The target is a phage tail assembly protein from Xanthomonadaceae, possibly a single domain of it.

Target sequence: MNRLTVEGTLKHGLTLEGQAQKDFVLREALAEDLFAAEGDASPDRPMTFRSALLARQLVSLGTYTGPFTLAMIGKLRAADITVLMNKQRELDALGEDEQPGSETA

Starting antibody Fv: VH: QVQLVQSGAEVKKPGSSVKVSCKASGGSIKNYAYHWVRQAPGQGLEWMGGIVKFFDAADYNQRFKGRVTITADESTSTAYMELSSLRSEDTAVYYCARTPPPLHMSSGFGYWGQGTLVTVSS VL: DIVMTQTPLSLSVTPGQPASISCRSSQSLLYQDRETLLHWYLQKPGQSPQLLIYFASKRFSGVPDRFSGSGSGTDFTLKISRVEAEDVGVYYCMQVVFSPFTFGQGTKLEIK

Predicted complex (target, then binder):
């Protein structure tokens, strides 16, 4: 299946087995991800809700390929959350304006 | 070889708490996902929750939310599950389990402790 | 919660004959278009559960090749090509795609 993804690098990341895990892949949210994130956090608390949604959208962080939880996202440093949320907004904009499979290299 | 050795059987009164330990032999607990599963007499398996100490993050079955706490102590290579406000229906064998490498919260539970019987009776 | 339904709940098999156990989930178990997060366990009498099959179809270390898993989406099957006496016990499927992780009811396998 073709899904929109973006890649990025955290400023600090987490160390696993002596290696910093900074590189991530984030995928486009589906409606089911929004529904599931509402089960984890109220949309009336936007930071927590966006973080719960990030946990659903994260495909990988370094060598860790998931699953991710809201509690795991909460362990990242604030600067790293900012990086992730900026990429999340980038995906939201791409999903609104593009048809599936039409992406630039 | 990895072995998970759990604390011994306990008999508890309703309303009390129990804390079951799970000691991992020969390695750091930080690099693995640990889960707790229980089995009431004659019944199936029920997932209670799990922890990834590397993230210091625990996830719980909402059925037990508020009564179960899962922790891990890296210095002793021991995972813990504490269940509070015990009821007679909490009588069960409690298992700890660990995923194999590489670190993955939801890969198969490849290694299991021997189980700890907790009996709740008045 | 994702409901896991096993059939049959019990079966009795002549040694050397095949056995097949079905597991159905109330939702797809495909994670991130990659792994299917469905596992199979055997609990032999008086023992802790042991992992047989992970990610729907992969045999865990030390599991004989007479055990195989298949399926995708919501329908899964565990097969034993030639049942042996040591295969007696209760078989459980488990989803680990969404919390709470849930098991099927179990399938008791006996030798007749």
């Amino acid at each position: 299946m073709n899904r929109l993804t973006v890649e990025g690098t955290l400023k600090h990341g987490l160390t696993l087995e002596g290696q910093a895990q900074k590189d991530f892949v984030l995928r486009e949210a589906l409606a089911e991800d929004l529904f599931a994130a509402e089960g984890d956090a109220s949309p009336d608390r936007p930071m927590t809700f966006r973080s719960a949604l990030l946990a659903r959208q994260l495909v990988s962080l370094g060598t860790y390929t998931g699953p991710f939880t809201l509690a795991m996202i909460g362990k990242l440093r604030a600067a790293d959350i900012t990086v992730l949320m900026n990429k999340q907004r980038e995906l939201d904009a791409l999903g609104e304006d593009e048809q599936p499979g039409s992406e630039t290299a | 070889q990895v072995q998970l050795v759990q604390s011994g059987a306990e008999v508890k009164k309703p309303g009390s708490s129990v804390k079951v330990s799970c000691k991992a032999s020969g390695g750091s607990i930080k690099n693995y996902a640990y889960h707790w599963v229980r089995q009431a007499p004659g019944q199936g398996l029920e997932w209670m929750g799990g922890i990834v100490k590397f993230f210091d993050a625990a996830d719980y079955n909402q059925r037990f939310k508020g009564r179960v706490t899962i922790t891990a102590d890296e210095s002793t290579s021991t995972a813990y599950m504490e269940l509070s406000s015990l009821r007679s229906e909490d009588t069960a064998v409690y298992y700890c389990a660990r995923t194999p490498p590489p670190l993955h919260m939801s890969s198969g539970f490849g290694y299991w402790g021997q189980g700890t019987l907790v009996t709740v009776s008045s | 919660d994702i409901v896991m339904t096993q059939t049959p709940l019990s079966l009795s098999v002549t040694p050397g004959q095949p056995a097949s156990i079905s597991c159905r989930s109330s939702q797809s178990l495909l994670y991130q278009d990659r792994e299917t997060l469905l596992h199979w366990y055997l609990q032999k009498p008086g023992q802790s559960p042991q992992l047989l099959i992970y990610f729907a179809s992969k045999r865990f270390s030390g599991v004989p090749d007479r055990f195989s898993g298949s399926g995708s989406g919501t329908d899964f099957t565990l097969k034993i090509s030639r049942v042996e006496a040591e295969d007696v016990g209760v078989y459980y499927c488990m989803q680990v795609v969404f919390s709470p992780f849930t098991f099927g009811q179990g399938t008791k396998l006996e030798i007749k």

The site spans a strand at L14–L16, a loop at T63–T69 and helical residues A71, M72 and K75, along with a basic patch of R3, R27 and R56. Binder residues are marked HC (heavy chain) or LC (light chain), and unmarked residues are the target's. Numbering is sequential along each chain and follows no antibody scheme.

All structures and outcomes here are a model's predictions, and none comes from an experiment. Each design is built on, and compared with, the best so far, called the template.

## Design 1

HC N31K, HC L103T and LC F98Q go in together. HC N31 grazes L16 and E17, HC L103 rests on Y64, and LC F98 lies against R56. By the model, this design is less likely to bind. No reliable complex emerges to show which substitution is responsible.

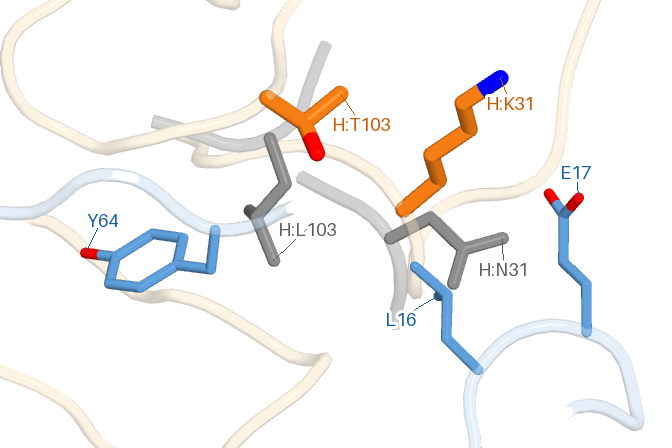
HC N31K and HC L103T near L16, E17 and Y64, with old side chains gray, new ones orange and target residues blue. Dashes in these pictures mark polar contacts in a single prediction; the text follows the consensus of the predictions, so the two can differ.

## Design 2

LC F98Q alone replaces the ring lying against R56. The predicted chance of binding is about the same, and the template stays. Glutamine only brushes R56, so the aromatic contact appears to contribute little.

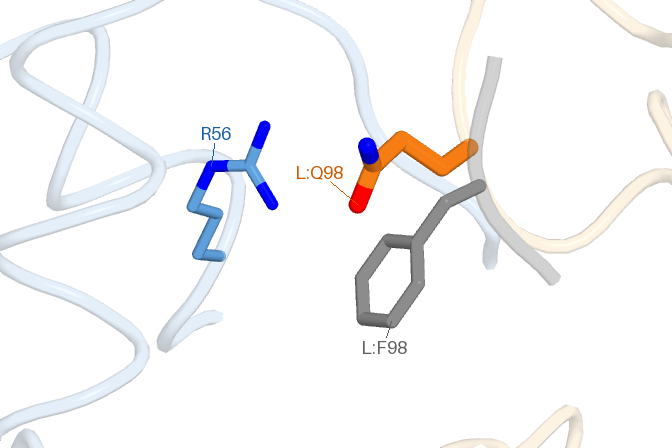
LC F98Q beside R56.

## Design 3

HC N31K alone changes the CDR-H1 asparagine that grazes L16 and E17. The model finds binding more likely, and this becomes the template. Lysine lies along E17 and forms a salt bridge with it, so its length and positive charge probably explain the gain. That leaves HC L103T as the main suspect in design 1.

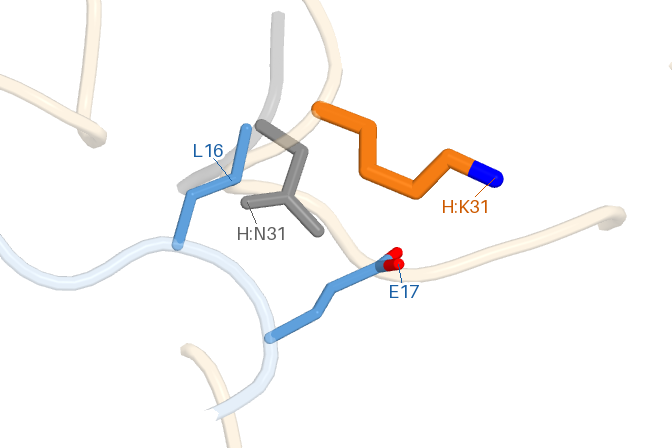
HC N31K beside L16 and E17.

## Design 4

The substitutions are HC F55V, HC L103I and LC Y31I. HC F55 nestles among L14, L61, Y64, F68 and M72, HC L103 meets Y64, and LC Y31 covers G66 and P67. Predicted binding becomes far less likely. The model cannot place the antibody with confidence; plausibly, smaller branched side chains fail to cover what the two rings did.

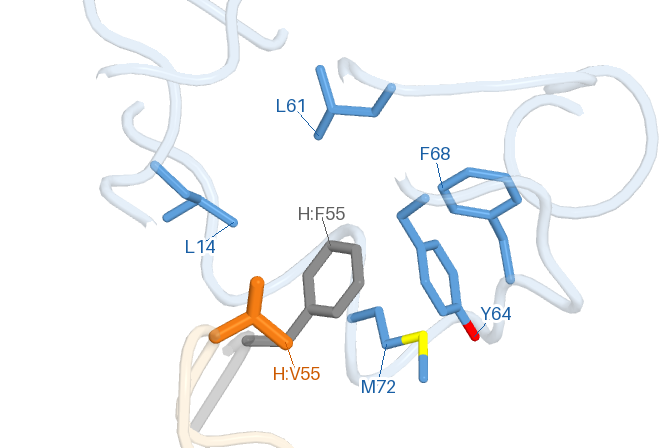
HC F55V overlaid on the template's pose, among L14, L61, Y64, F68 and M72.

## Design 5

LC F98Q again removes the ring at R56, now with HC K31 present. The model sees essentially no change in the likelihood of binding, so the template keeps phenylalanine. Glutamine makes no lasting contact, while HC M105 picks up M72. The ring again looks dispensable.

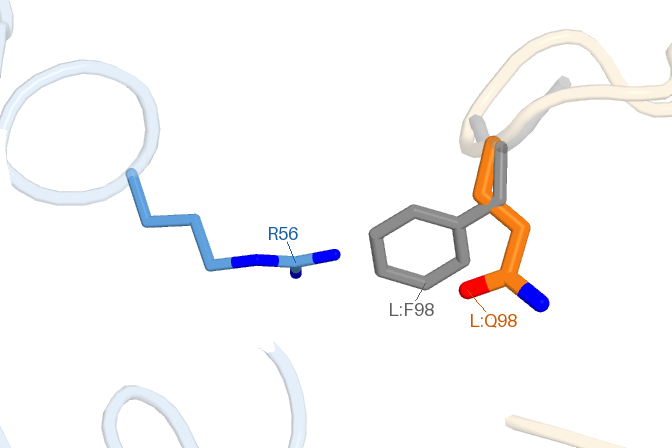
LC F98Q near R56.

## Design 6

This design combines HC F54W, HC H104W and LC Q32E. HC F54 lies across L14–L16 and Q21, and HC H104 contacts P67 and hydrogen-bonds to the G66 backbone. LC Q32 hydrogen-bonds to R27 and the backbones of R56 and L58. The result is far less likely to bind, by the model, and its placement is uncertain. The tryptophans may be too bulky, and glutamate cannot donate hydrogen bonds as glutamine does.

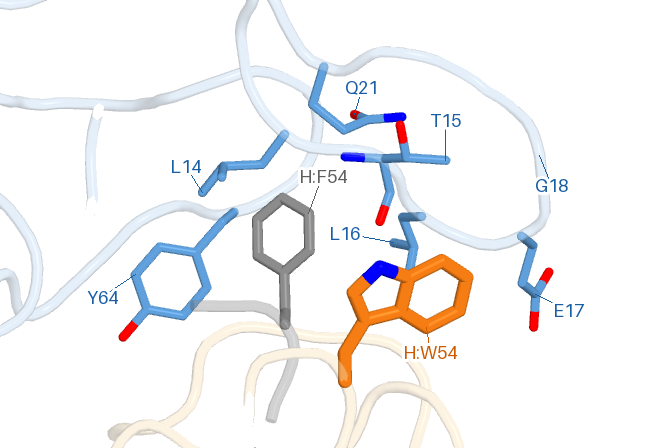
HC F54W overlaid on the template's pose, near L14, T15, L16, Q21 and Y64.

## Design 7

LC S99L changes a CDR-L3 serine with no consistent target contact. Binding is far more likely in the model, and the substitution joins the template. Leucine reaches T69, and HC D59 now touches and hydrogen-bonds to that threonine too, although HC H104 leaves P67. The larger nonpolar side chain probably fills a gap, letting both chains hold T69.

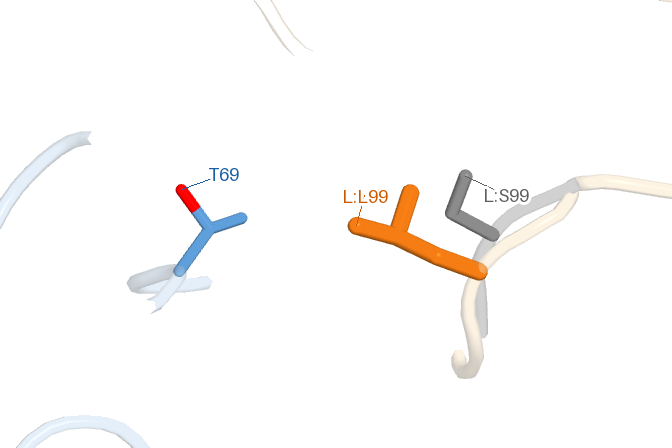
LC S99L beside T69.

## Design 8

HC V52I, HC H104F and LC D33S alter residues that respectively touch M72, hydrogen-bond to G66 and form a salt bridge with R3. The model rates this design far less likely to bind. HC I52 meets Y64 instead, HC F104 only skims T63–G66, and LC S33 hardly reaches R3. HC L103 also loses Y64. Removing two polar anchors is a likely cause, though neither is tested alone.

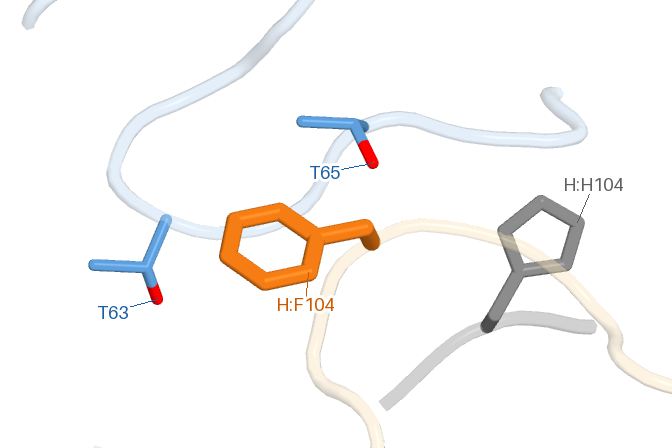
HC H104F near T63 and T65, with the template overlaid on the new pose.

## Design 9

Next come HC K31Y, HC F55M and HC D59F. The old residues pair with E17, fill the hydrophobic patch around Y64 and hydrogen-bond to T69, respectively. The predicted likelihood of binding falls sharply. There is no dependable structure, but the lost charge pair, ring and hydrogen bond could each contribute.

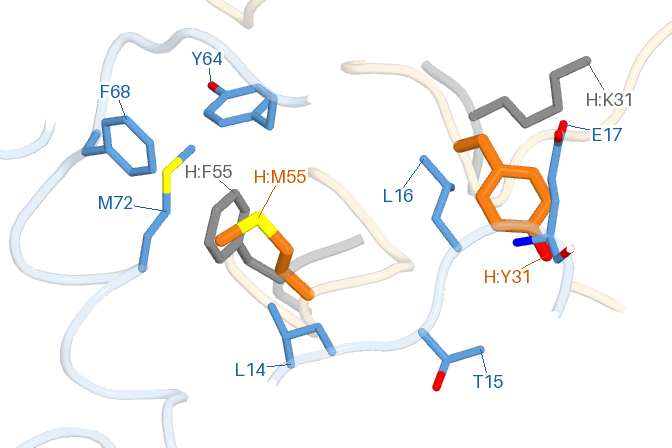
HC F55M and HC K31Y overlaid on the template's pose, near L14, E17, Y64 and M72.

## Design 10

LC Y31N replaces the CDR-L1 ring covering G66 and P67. This one substitution makes binding far less likely, by the model. Asparagine holds no stable contact, LC Q32 loses its bond to L58, and LC L99 leaves T69. Aromatic rings sit well against proline, and this one seems also to steady other light-chain contacts.

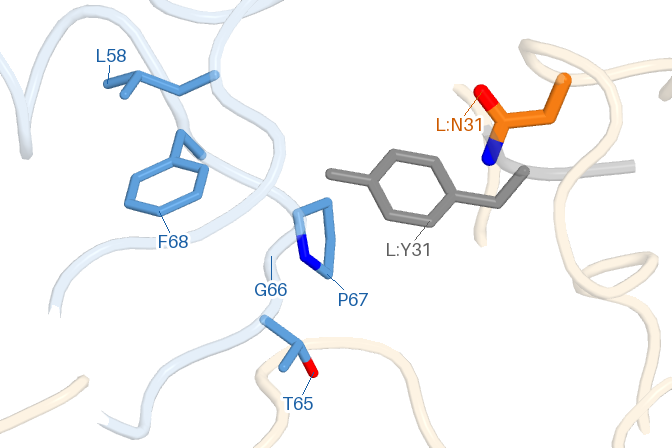
LC Y31N near L58 and T65–F68.

## Design 11

LC Y31V, LC D33N and LC F98E change the ring over P67, the partner of R3 and a residue now only grazing R56. In the model, the design is far less likely to bind. No trustworthy arrangement results. Given design 10, losing the tyrosine may be enough, and neutralizing the aspartate may add to the cost.

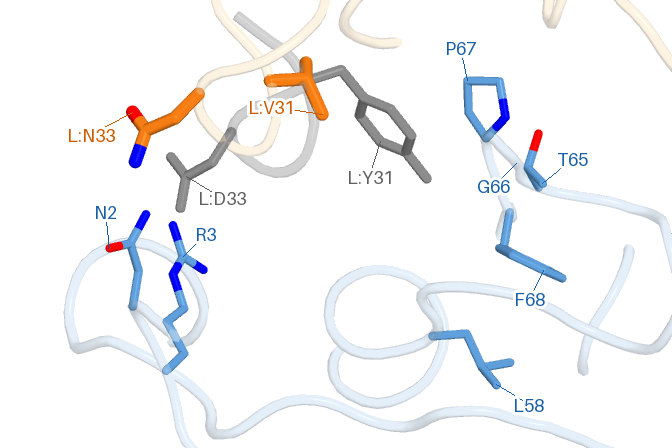
LC Y31V and LC D33N overlaid on the template's pose, near R3, G66 and P67.

## Design 12

HC F54V, HC F55L and HC D56E run consecutively through CDR-H2. The two rings cover the surface around L14, L16 and M72, and HC D56 has a backbone hydrogen bond with K75. Binding is predicted to be much less likely. The complex is unresolved, but shrinking both rings probably leaves that surface poorly covered.

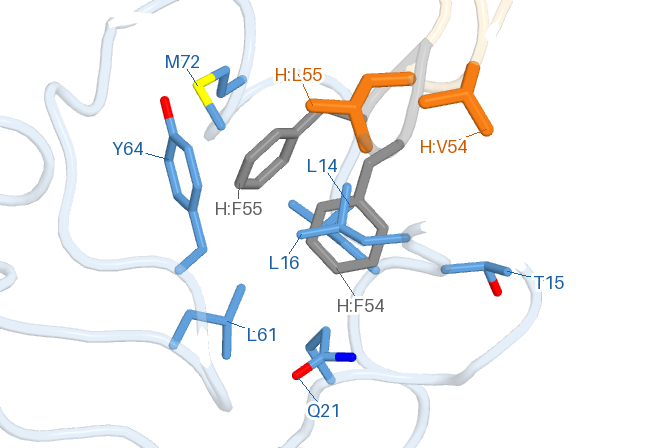
HC F55L and HC F54V near L14, L16, Y64 and M72.

## Design 13

LC V96S changes a valine that just brushes P67. The design is about as likely to bind as the template, by the model, and is not carried forward. Serine makes no persistent contact, which suggests a peripheral position.

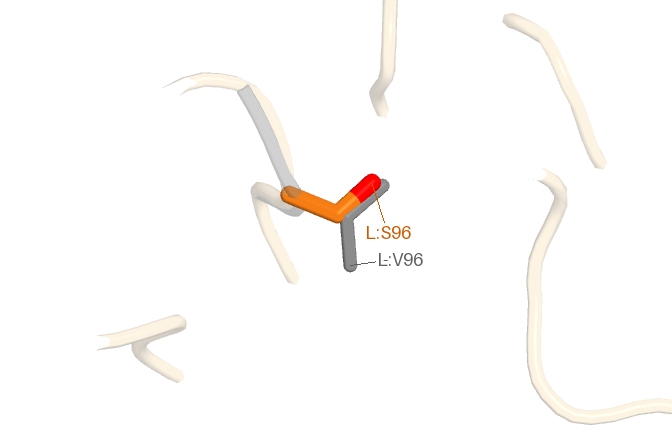
LC V96S, with no target residue close enough to draw.

## Design 14

LC V96S returns alongside HC P101T and HC S106G in CDR-H3. LC V96 grazes P67, HC P101 has no regular contact, and HC S106 rests on P67. The model judges binding more likely, and all three enter the template.

None of the new residues does more than brush the target. Elsewhere, HC K30 and HC L103 gain L16 and HC F54 gains Y64, while packing against T15, E17 and L61 is lost; the E17 salt bridge survives. Removing proline and adding glycine may let CDR-H3 settle differently, but neither substitution is isolated.

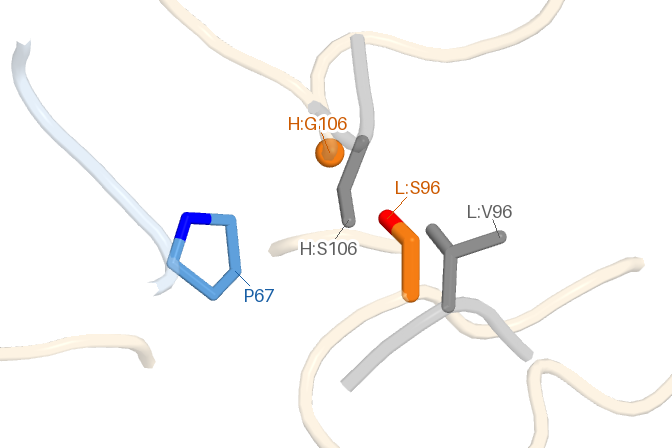
HC S106G and LC V96S near P67.

## Design 15

HC K31R, HC V52F and HC F55W enlarge the residues that pair with E17, touch M72 and occupy the hydrophobic patch. Modelled binding is less likely. Arginine keeps the salt bridge, HC F52 meets Y64, and tryptophan adds L61 and L76. However, HC K30 loses T15 and L16, and HC F54 loses Q21, so the added bulk may push neighbors off the strands.

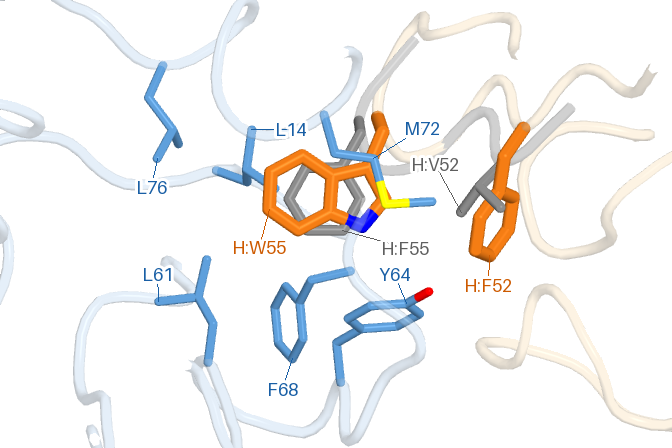
HC F55W and HC V52F among L14, L61, Y64, F68, M72 and L76.

## Design 16

HC A57L enlarges an alanine seated against A71 and M72. This lowers the predicted chance of binding. Leucine keeps both contacts and adds K75, and HC F55 regains L61. The contacts do not explain the result, though crowding against the helix is possible.

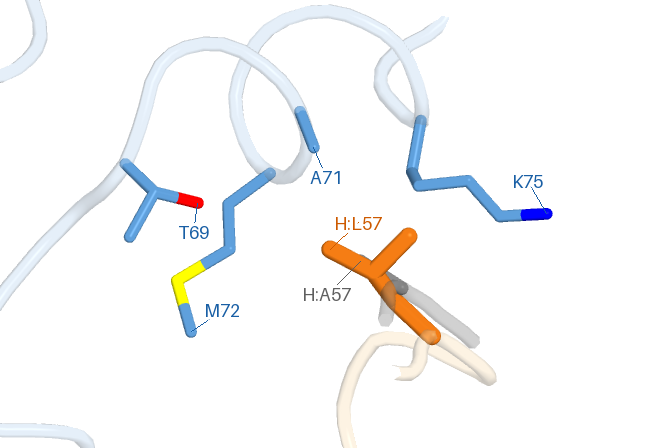
HC A57L beside T69, A71, M72 and K75.

## Design 17

The substitutions are HC F54I, HC D56F and HC D59G. HC F54 contacts L14, L16, Q21 and Y64, HC D56 has its backbone bond with K75, and HC D59 bonds to T69. The model makes this design far less likely to bind and finds no convincing placement. Losing the ring and the T69 bond may both matter.

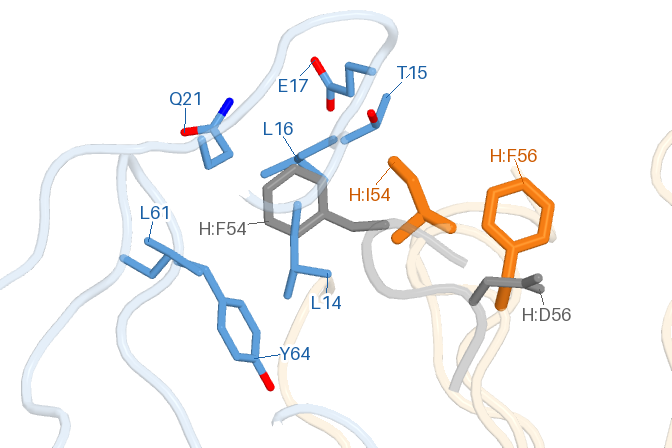
HC F54I and HC D56F, with L14, L16, Q21 and Y64.

## Design 18

HC L103F comes with LC E35D and LC L99S. HC L103 touches L16, T63 and Y64 and makes backbone bonds with T65. LC E35 has no stable contact, and LC L99 rests on T69. Binding is far less likely, according to the model. HC F103 contacts only L16 and E17, LC D35 stays clear, and LC S99 merely grazes R56. Undoing design 7 probably hurts, as may pulling HC position 103 off the target loop.

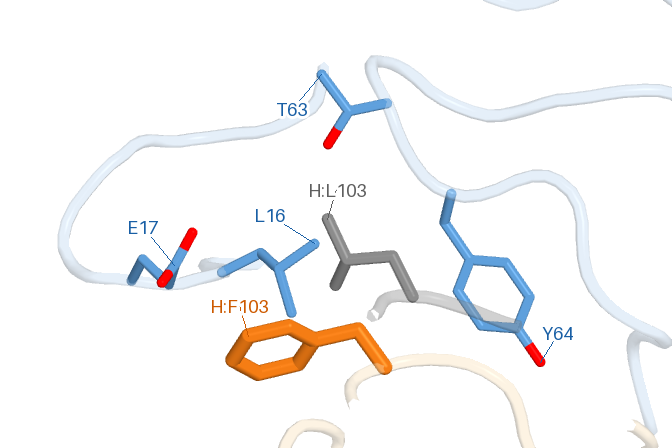
HC L103F near L16, E17, T63 and Y64.

## What the predictions favor

Design 14 is the best overall and, by the model, is far more likely to bind than the start, with a confidently predicted interface. It carries HC N31K, HC P101T, HC S106G, LC V96S and LC S99L.

Final sequence: VH: QVQLVQSGAEVKKPGSSVKVSCKASGGSIKKYAYHWVRQAPGQGLEWMGGIVKFFDAADYNQRFKGRVTITADESTSTAYMELSSLRSEDTAVYYCARTPTPLHMGSGFGYWGQGTLVTVSS VL: DIVMTQTPLSLSVTPGQPASISCRSSQSLLYQDRETLLHWYLQKPGQSPQLLIYFASKRFSGVPDRFSGSGSGTDFTLKISRVEAEDVGVYYCMQSVFLPFTFGQGTKLEIK

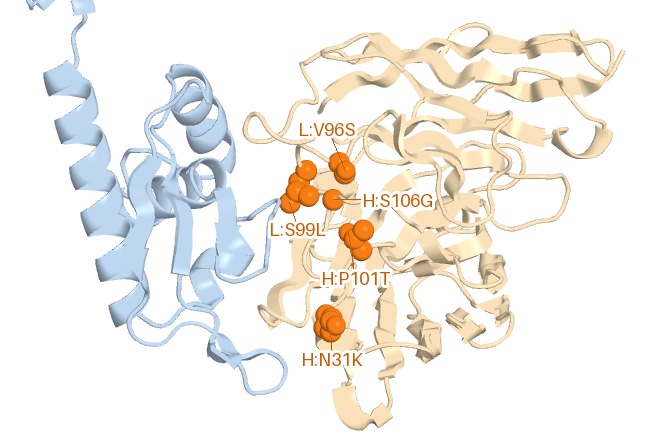
The final complex, with the target pale blue, the binder pale orange and side chains that differ from the start as orange spheres.

Single substitutions give the clearest evidence. The predictions favor a long positive side chain at HC 31 facing E17, leucine at LC 99 against T69, tyrosine at LC 31 over G66 and P67, and a small residue at HC 57 beside the helix.

Combined substitutions suggest keeping phenylalanines at HC 54 and HC 55 on the hydrophobic patch, with valine at HC 52 and leucine at HC 103. They also support polar partners around it: HC D59 for T69, HC H104 for the G66 backbone, LC Q32 for R27 and LC D33 for R3. HC T101 and HC G106 are favored as part of a set, while LC 96 tolerates serine and LC 98 glutamine.

The predictions argue against shrinking the central rings, stripping those polar partners or adding bulk to CDR-H2, even when a larger side chain touches more of the target.